Interviewer: The target is 1-(5-phosphoribosyl)-5-[(5-phosphoribosylamino)methylideneamino] imidazole-4-carboxamide isomerase from Verrucomicrobiota: MILLPAIDLMSGEVVRLRQGKADQKTVYSSDPAAFAQRWEAEGGDYLHVVDLDAAFTGEQRNIEAVRAICKAVKFPVELGGGIRHLAAAERAIDAGVSRVIIGTRAAESLDFVAQLAAKFGSARVAVGIDAKNGQVSVKGWTEESKLTALDLAKRAEAAGAGTIIYTDIATDGMMAGPNFPETEKMLNSIGCQLIASGGVSSVADVQRLSQMPGLYGCIIGKALYDGAINLRDLVATRAASSNK

The starting design is a 94-residue minibinder: SEEEERSRLAFFLALLGLLGGLSAEEQRRRLEEMEEEFPDNPKISEAVEELREAFREAVERGDLDAFREVVQDYLFLKAAELFDVDPPASALFN

The predicted pose of the binder on its target:
Amino acid sequence: MILLPAIDLMSGEVVRLRQGKADQKTVYSSDPAAFAQRWEAEGGDYLHVVDLDAAFTGEQRNIEAVRAICKAVKFPVELGGGIRHLAAAERAIDAGVSRVIIGTRAAESLDFVAQLAAKFGSARVAVGIDAKNGQVSVKGWTEESKLTALDLAKRAEAAGAGTIIYTDIATDGMMAGPNFPETEKMLNSIGCQLIASGGVSSVADVQRLSQMPGLYGCIIGKALYDGAINLRDLVATRAASSNK
Amino acid sequence: SEEEERSRLAFFLALLGLLGGLSAEEQRRRLEEMEEEFPDNPKISEAVEELREAFREAVERGDLDAFREVVQDYLFLKAAELFDVDPPASALFN
């Protein structure tokens, strides 16, 4: 299982968005490229980058920060946020991104997923699926328009997506850990690569995900930034196990 | 426009400010601020009006968890649909 440390970008800075406090964000660095080099030096396998400005506004305001990241590191970089048109995907690939992430709403257009897969190849196309207990609504708020995360994932794979990035949250407020049951259902339902996202809070969570047969990777964000997980130590433990 | 884009970002950040362990009084105050914060955006003004009504209903029933669910639905689904953008849930919960 590969480890994908996360970088969220807002106004050219590395941030984490916060819940439950008056401050909606914490700034961790004004130099995203140097911060990406830190995750590489600690032994991350892939870098998960989100352009929050693009996600919220539709405009890729951080594309030069993304370019700087891609120039500064050797490990591959995936980018999400605002990838809703071919031109946005082309700008990301031109910046040096190895895999583009189409968000849940943009993936509602399966023709768009297919267009990107045909142009760049399935290996460069991921679909991010954001769900609440396996449920996604991509057509409004009626019972008739409800769509399962599994249904969307199967459709995205059939359209040519090589990777699904699955974020599932429980309905009971703040996340306490990954939604292991829904992640396992997703893993057993698709044939392409699955990246688990959301709720990773401890080394035990990563270990439990790593025991799911065929899980491709997991994204680690909050737990790295809070110090609950030390990436260098986690990577060293994995390397010792593989030497058997 | 850039002005509309900044208003959308500010609105998403304001929704995040409603989710954490605020008292009902703090949530009411924040909703009042939001009403004044976006005077020139009809879509946001309508959304704030819905949030205030949901909050009022939740307080009357003593069920602030119902209000929290409405705010979460805005963050993950409604605001993304309203503004035709991707929901930011993956970034919030990584």

Where do they meet?

Designer: The binder's first helix lies against target L17, Q24, F56 and T57, and its fourth against R105, K132 and I169. Its tail reaches target V50, D130 and G199. All structures and binding outcomes here are computed, not measured. Each trial alters the best design so far, called the reference.

Interviewer: How is binding affected by R30Y?

Designer: Very negatively, the model predicts. Binder R30, in the second helix, only grazes target Q24, yet the tyrosine version cannot be placed reliably. So faint a contact doesn't explain the loss.

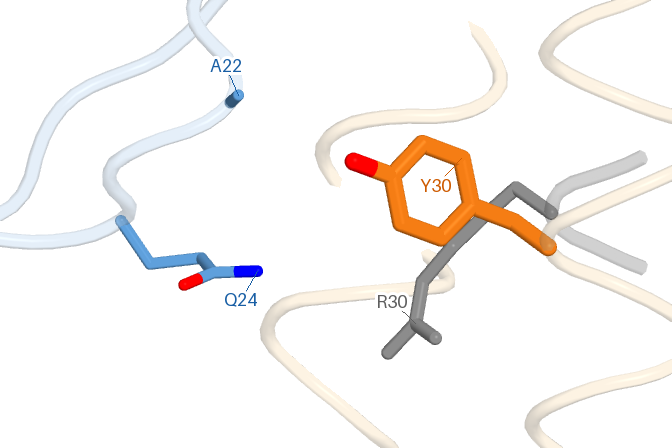
R30Y near target A22 and Q24, overlaid on the earlier pose, with the old side chain gray, the new one orange and target residues blue. These views use one predicted model apiece and draw its polar contacts as dashes; the description keeps to bonds found in a majority of the models.

Interviewer: What is the expected outcome of L16I?

Designer: Likely much impaired. Binder L16, in the first helix, rests against target L17, and with isoleucine the binding position becomes uncertain. Both are hydrophobic, so branching nearer the backbone may spoil the fit.

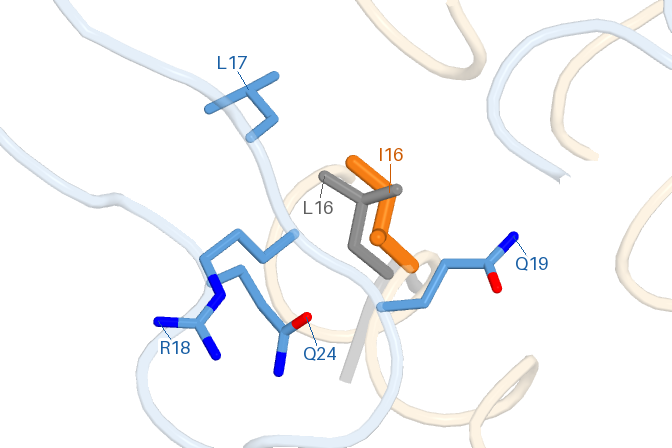
L16I with target L17, R18, Q19 and Q24.

Interviewer: Do R8E and F93I together improve binding?

Designer: No, predicted binding declines. The binder's first-helix R8 hydrogen-bonds to the backbone of target T57. Its tail residue F93 touches target I169 and M175, with a backbone bond to G199. The variant has no dependable placement, and either change could be responsible.

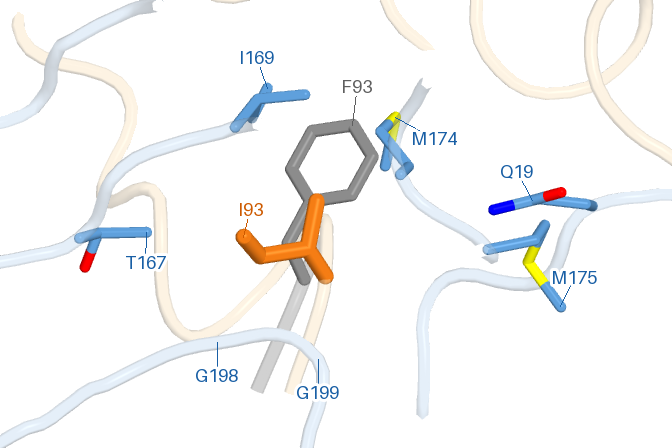
F93I with target residues including I169, M175 and G199.

Interviewer: Do A80I and E81G give better affinity?

Designer: No, predicted affinity is about equal, so the reference stays. In the binder's fourth helix, I80 meets target R105 and S137, where alanine only brushed R105, while G81 gives up glutamate's contact with R105. Binder P88 gains target V50, but binder D84 loses its salt bridge to R84. Gains and losses may cancel.

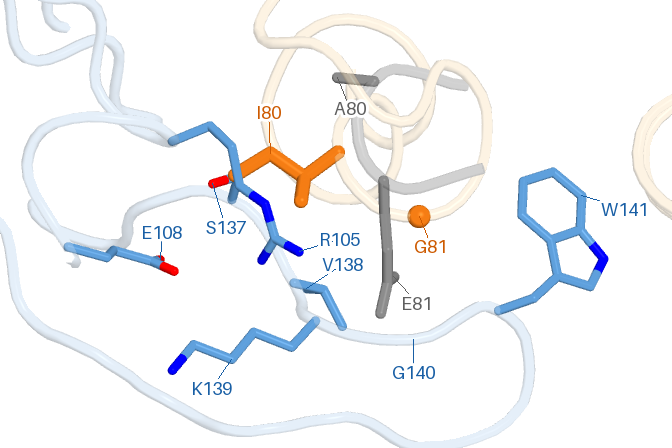
A80I and E81G with target residues including R105, S137 and G140.

Interviewer: Does F12Y bring stronger binding?

Designer: No, modelled binding weakens sharply. Binder F12, in the first helix, lies against target F56, and tyrosine leaves no trustworthy pose. The added hydroxyl may be hard to accommodate in that nonpolar contact.

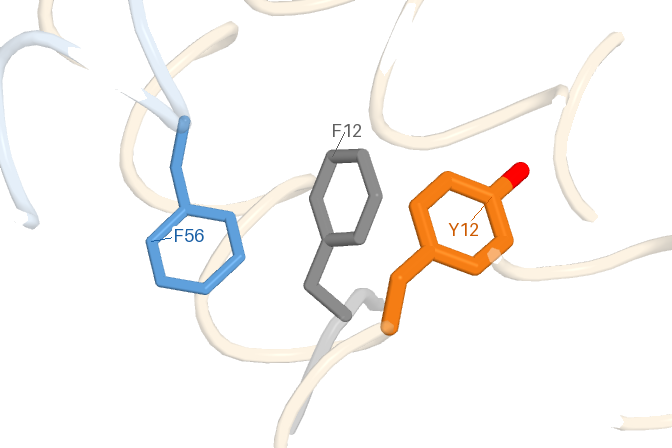
F12Y beside target F56, overlaid on the earlier pose.

Interviewer: Following F12L and A91V, how does the binder compare?

Designer: It is predicted to bind far worse, with no clear placement. Leucine removes the ring facing target F56, and valine enlarges the tail residue touching target V50. Lost aromatic contact or crowding could each matter.

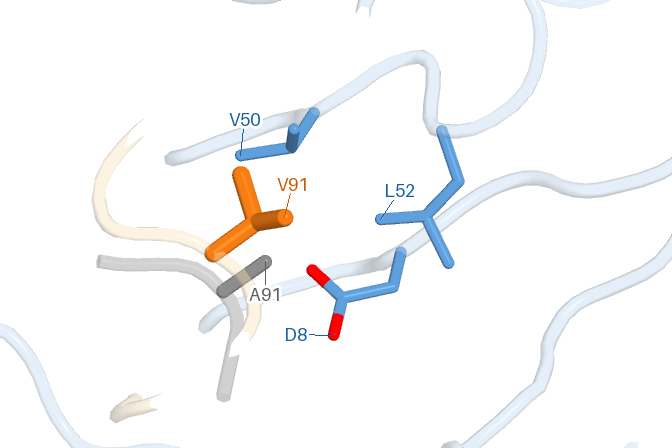
A91V with target D8, V50 and L52.

Interviewer: What does A89E do to binding?

Designer: It harms it greatly in the prediction, and the pose becomes unreliable. Binder A89, in the tail, sits against target D130. Glutamate probably brings both excess bulk and a repelling negative charge.

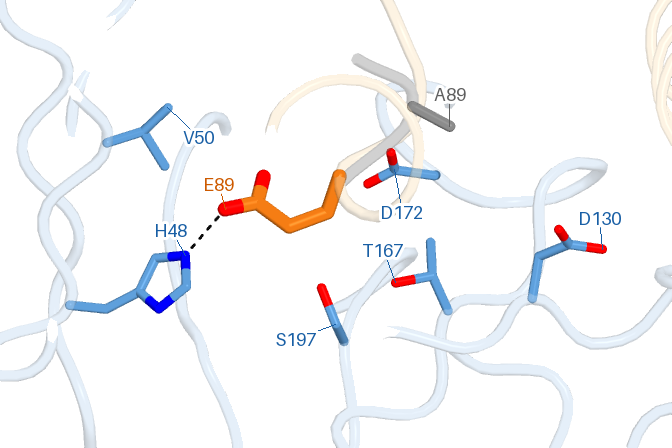
A89E with target residues including D130, T167 and D172.

Interviewer: What should we expect from G20K?

Designer: Likely impaired binding. The binder's loop glycine skims target Q19 and G20, and lysine makes fuller contact with target G20. That doesn't explain the decline, though the loop may need glycine's backbone freedom.

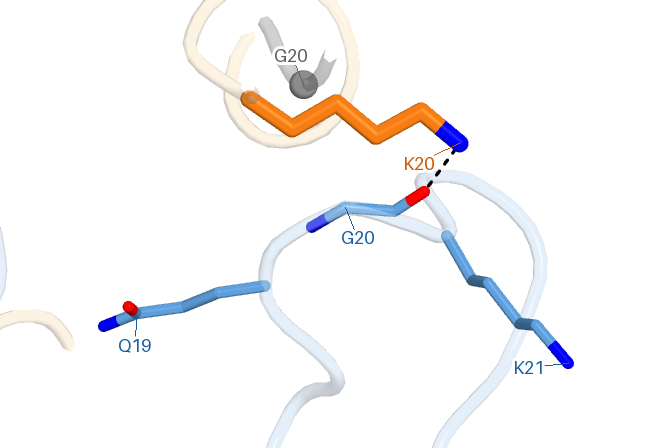
Binder G20K with target Q19, G20 and K21.

Interviewer: Does the L77F version have improved binding?

Designer: Yes, predicted binding improves, and it becomes the reference. Binder L77, in the fourth helix, touches target S137 and W141. Phenylalanine keeps S137 and trades W141 for A131, K132 and V136, while binder L16 gains target Q19. The broad ring seems to cover this patch better.

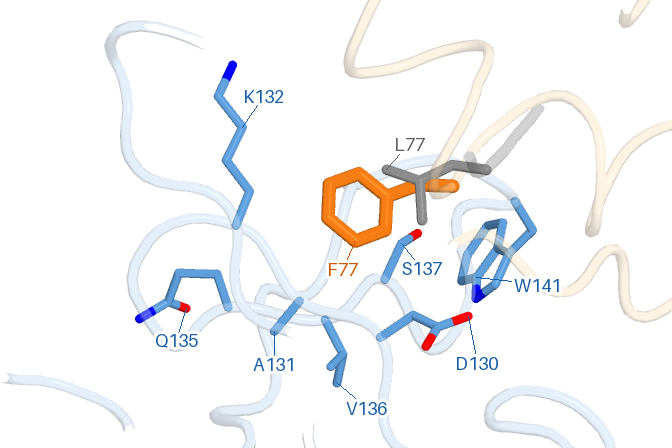
L77F with target residues including A131, K132, V136, S137 and W141.

Interviewer: Do R30F and L75F raise affinity?

Designer: No, computed affinity is much poorer. Neither binder position, in the second and fourth helices, holds a lasting target contact before or after. Binder F76 gains target A131 and K132, but F77 loses A131 and E81 loses R105, suggesting that the fourth helix shifts.

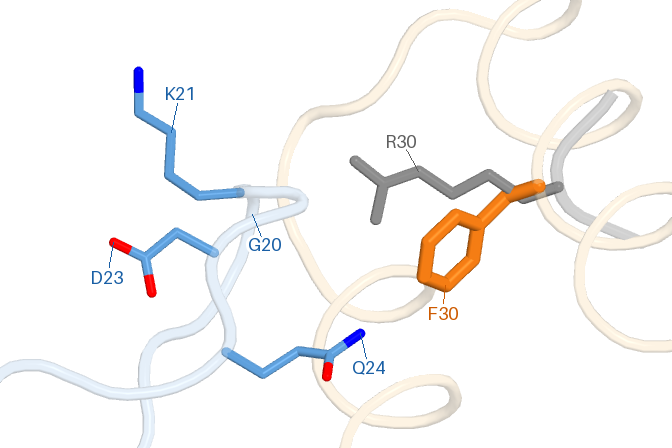
R30F with target G20, K21, D23 and Q24.

Interviewer: Does A80L strengthen binding?

Designer: No, predicted binding weakens greatly. Leucine meets target R105 more fully than alanine, but binder E81 loses R105, F77 loses A131 and L16 loses Q19. It may displace its neighbours. Size alone is no explanation, since isoleucine was tolerated alongside E81G.

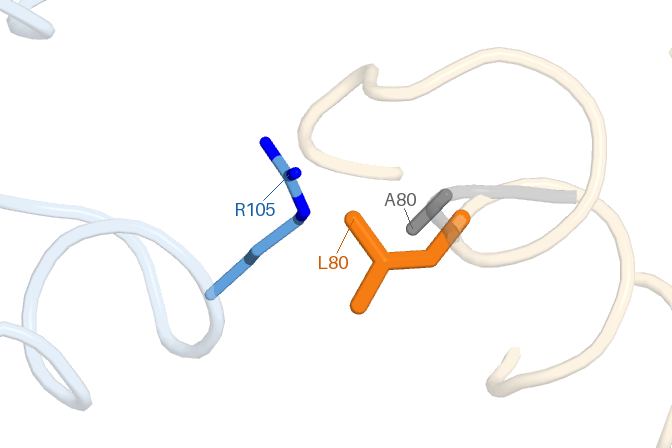
A80L beside target R105.

Interviewer: How does the binder compare after L75N and F93L?

Designer: It is expected to bind far worse, and its placement is uncertain. Binder L75 has no persistent target contact, while F93 here touches target T167 and I169 and bonds to G199. Asparagine could destabilize the helix, or leucine could fit poorly; this pair can't distinguish them.

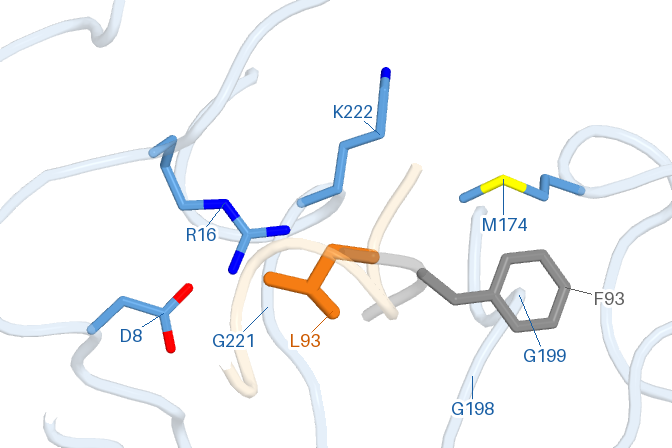
F93L overlaid on the earlier pose, with target residues including M174, G198 and G199.

Interviewer: How do L13R and V85N affect binding?

Designer: Very negatively, by prediction. Binder L13, in the first helix, brushes target L17; arginine reaches Q24 but lies near the like-charged K25. In the tail, N85 contacts target R84, which valine only grazed, while binder D84 loses its salt bridges to R84 and R105. Both repulsion and lost pairing may contribute.

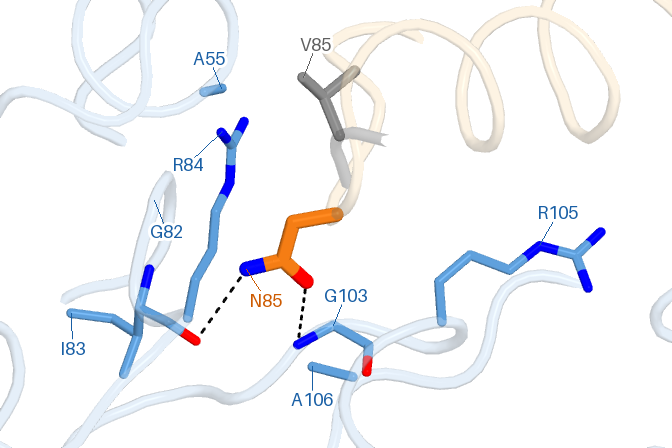
V85N with target residues including A55, R84 and R105.

Interviewer: What is the expected result of Q72N and E81D?

Designer: Likely impaired relative to the reference. Both shorten side chains on the binder's fourth helix. N72 hydrogen-bonds to target Q19 instead of skimming K132 and G173, and D81 turns a contact with target R105 into a salt bridge. However, binder F77 loses target A131, and the new polar bonds apparently don't compensate.

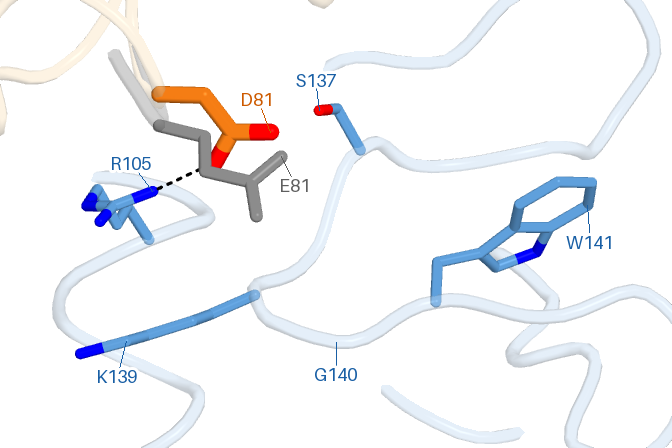
E81D with target residues including R105, K139 and W141.

Interviewer: Is binding improved with L19K and F93L?

Designer: Yes, predicted binding improves, and both changes join L77F in the reference. Binder L19, in a loop, only brushes target Q19; lysine lies against it and forms a salt bridge with D172. Binder L93 keeps target I169 and trades T167 and the G199 bond for D172 and G198. Binder F76 also gains D172, and V85 bonds to R105. Charge pairing plausibly helps, but neither change is tested alone.

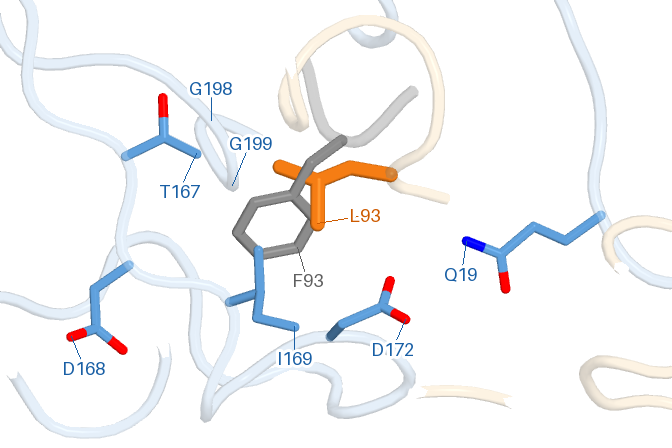
F93L with target residues including I169, D172 and G198.

Interviewer: Does R68Y give better affinity?

Designer: No, poorer affinity is predicted. Neither residue at this fourth-helix position keeps in touch with the target. Yet binder K19 loses target Q19 and its D172 salt bridge, and F76 loses D172, so the effect seems indirect.

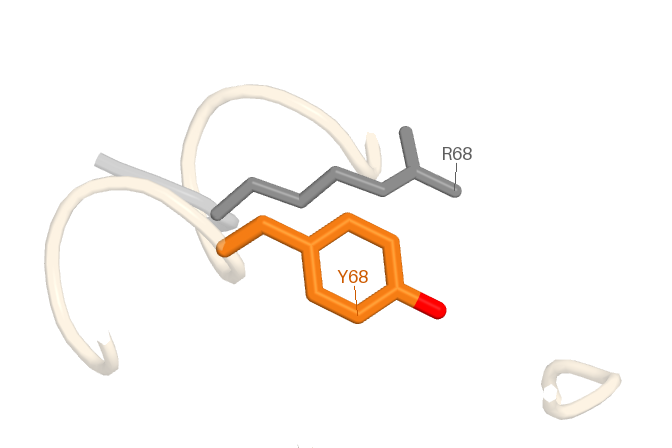
R68Y, with no target residue close enough to be drawn.

Interviewer: Do L75M and V85P produce stronger binding?

Designer: No, modelled binding falls steeply, with no convincing pose. Binder L75 only grazes target Q19, whereas V85 touches F56 and bonds through its backbone to R105. Proline stiffens the tail and lacks a backbone amide hydrogen, but methionine could also be responsible.

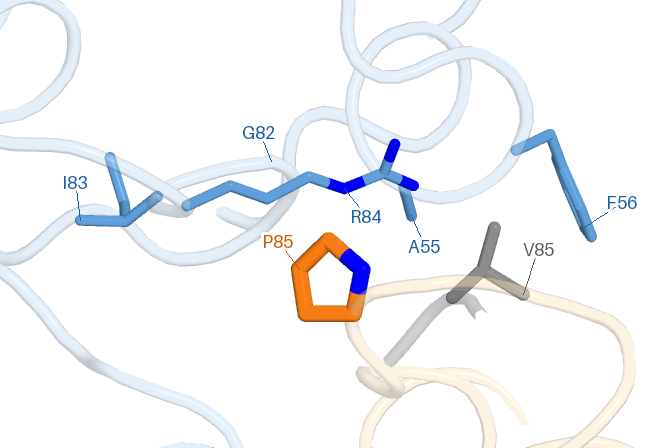
V85P with target residues including A55, F56 and R84.

Interviewer: Following A80E, how does the binder compare?

Designer: It is predicted to bind far worse. Glutamate reaches target R105 without forming a salt bridge. The tail gains contacts, but binder Q72 loses its hydrogen bond to K132, F76 loses D172 and L16 loses Q19. As with leucine, fuller contact here may unsettle the surrounding fit.

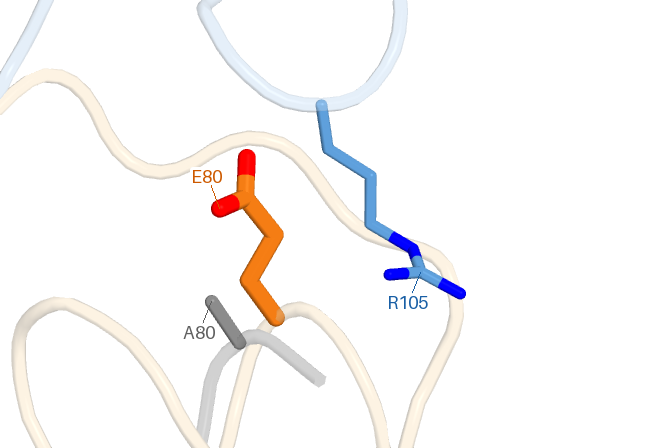
A80E beside target R105.

Interviewer: Which design is best overall?

Designer: The one carrying L19K, L77F and F93L. It is predicted to bind far better than the start, with a confidently modelled interface: SEEEERSRLAFFLALLGLKGGLSAEEQRRRLEEMEEEFPDNPKISEAVEELREAFREAVERGDLDAFREVVQDYLFFKAAELFDVDPPASALLN

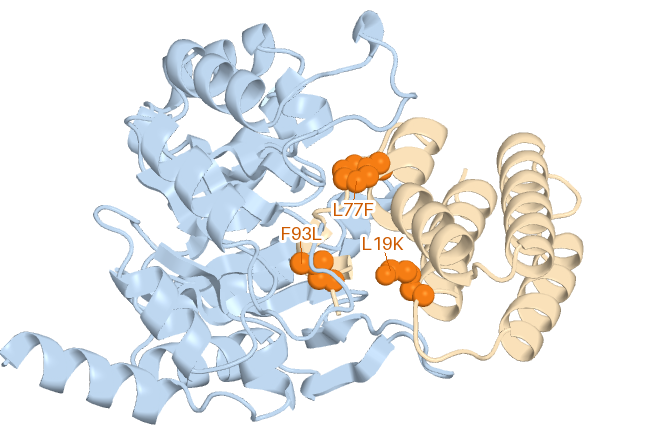
The final complex, with the target pale blue, the binder pale orange and the changed side chains as orange spheres.

Interviewer: What does this target want from a binder?

Designer: The predictions favor nonpolar contacts supported by well-placed charges. On the binder, that means phenylalanine at 12 against target F56, leucine at 16 against L17, and aromatic rings at 76 and 77 around I169, A131 and K132. Lysine at 19 paired with target D172 is favored together with leucine at 93.

In the final model, binder E69 and D73 pair with target K132, and binder D84 with R84 and R105. The tail adds backbone bonds from V85 to target R105 and from A89 to D130.

The predictions disfavor tyrosine at binder positions 12, 30 and 68, isoleucine at 16, lysine at 20, leucine or glutamate at 80, and glutamate at 89 facing target D130. Replacing L75 or V85 also fares badly, though only in paired changes. A new contact is a poor guide on its own, since it often comes with losses elsewhere.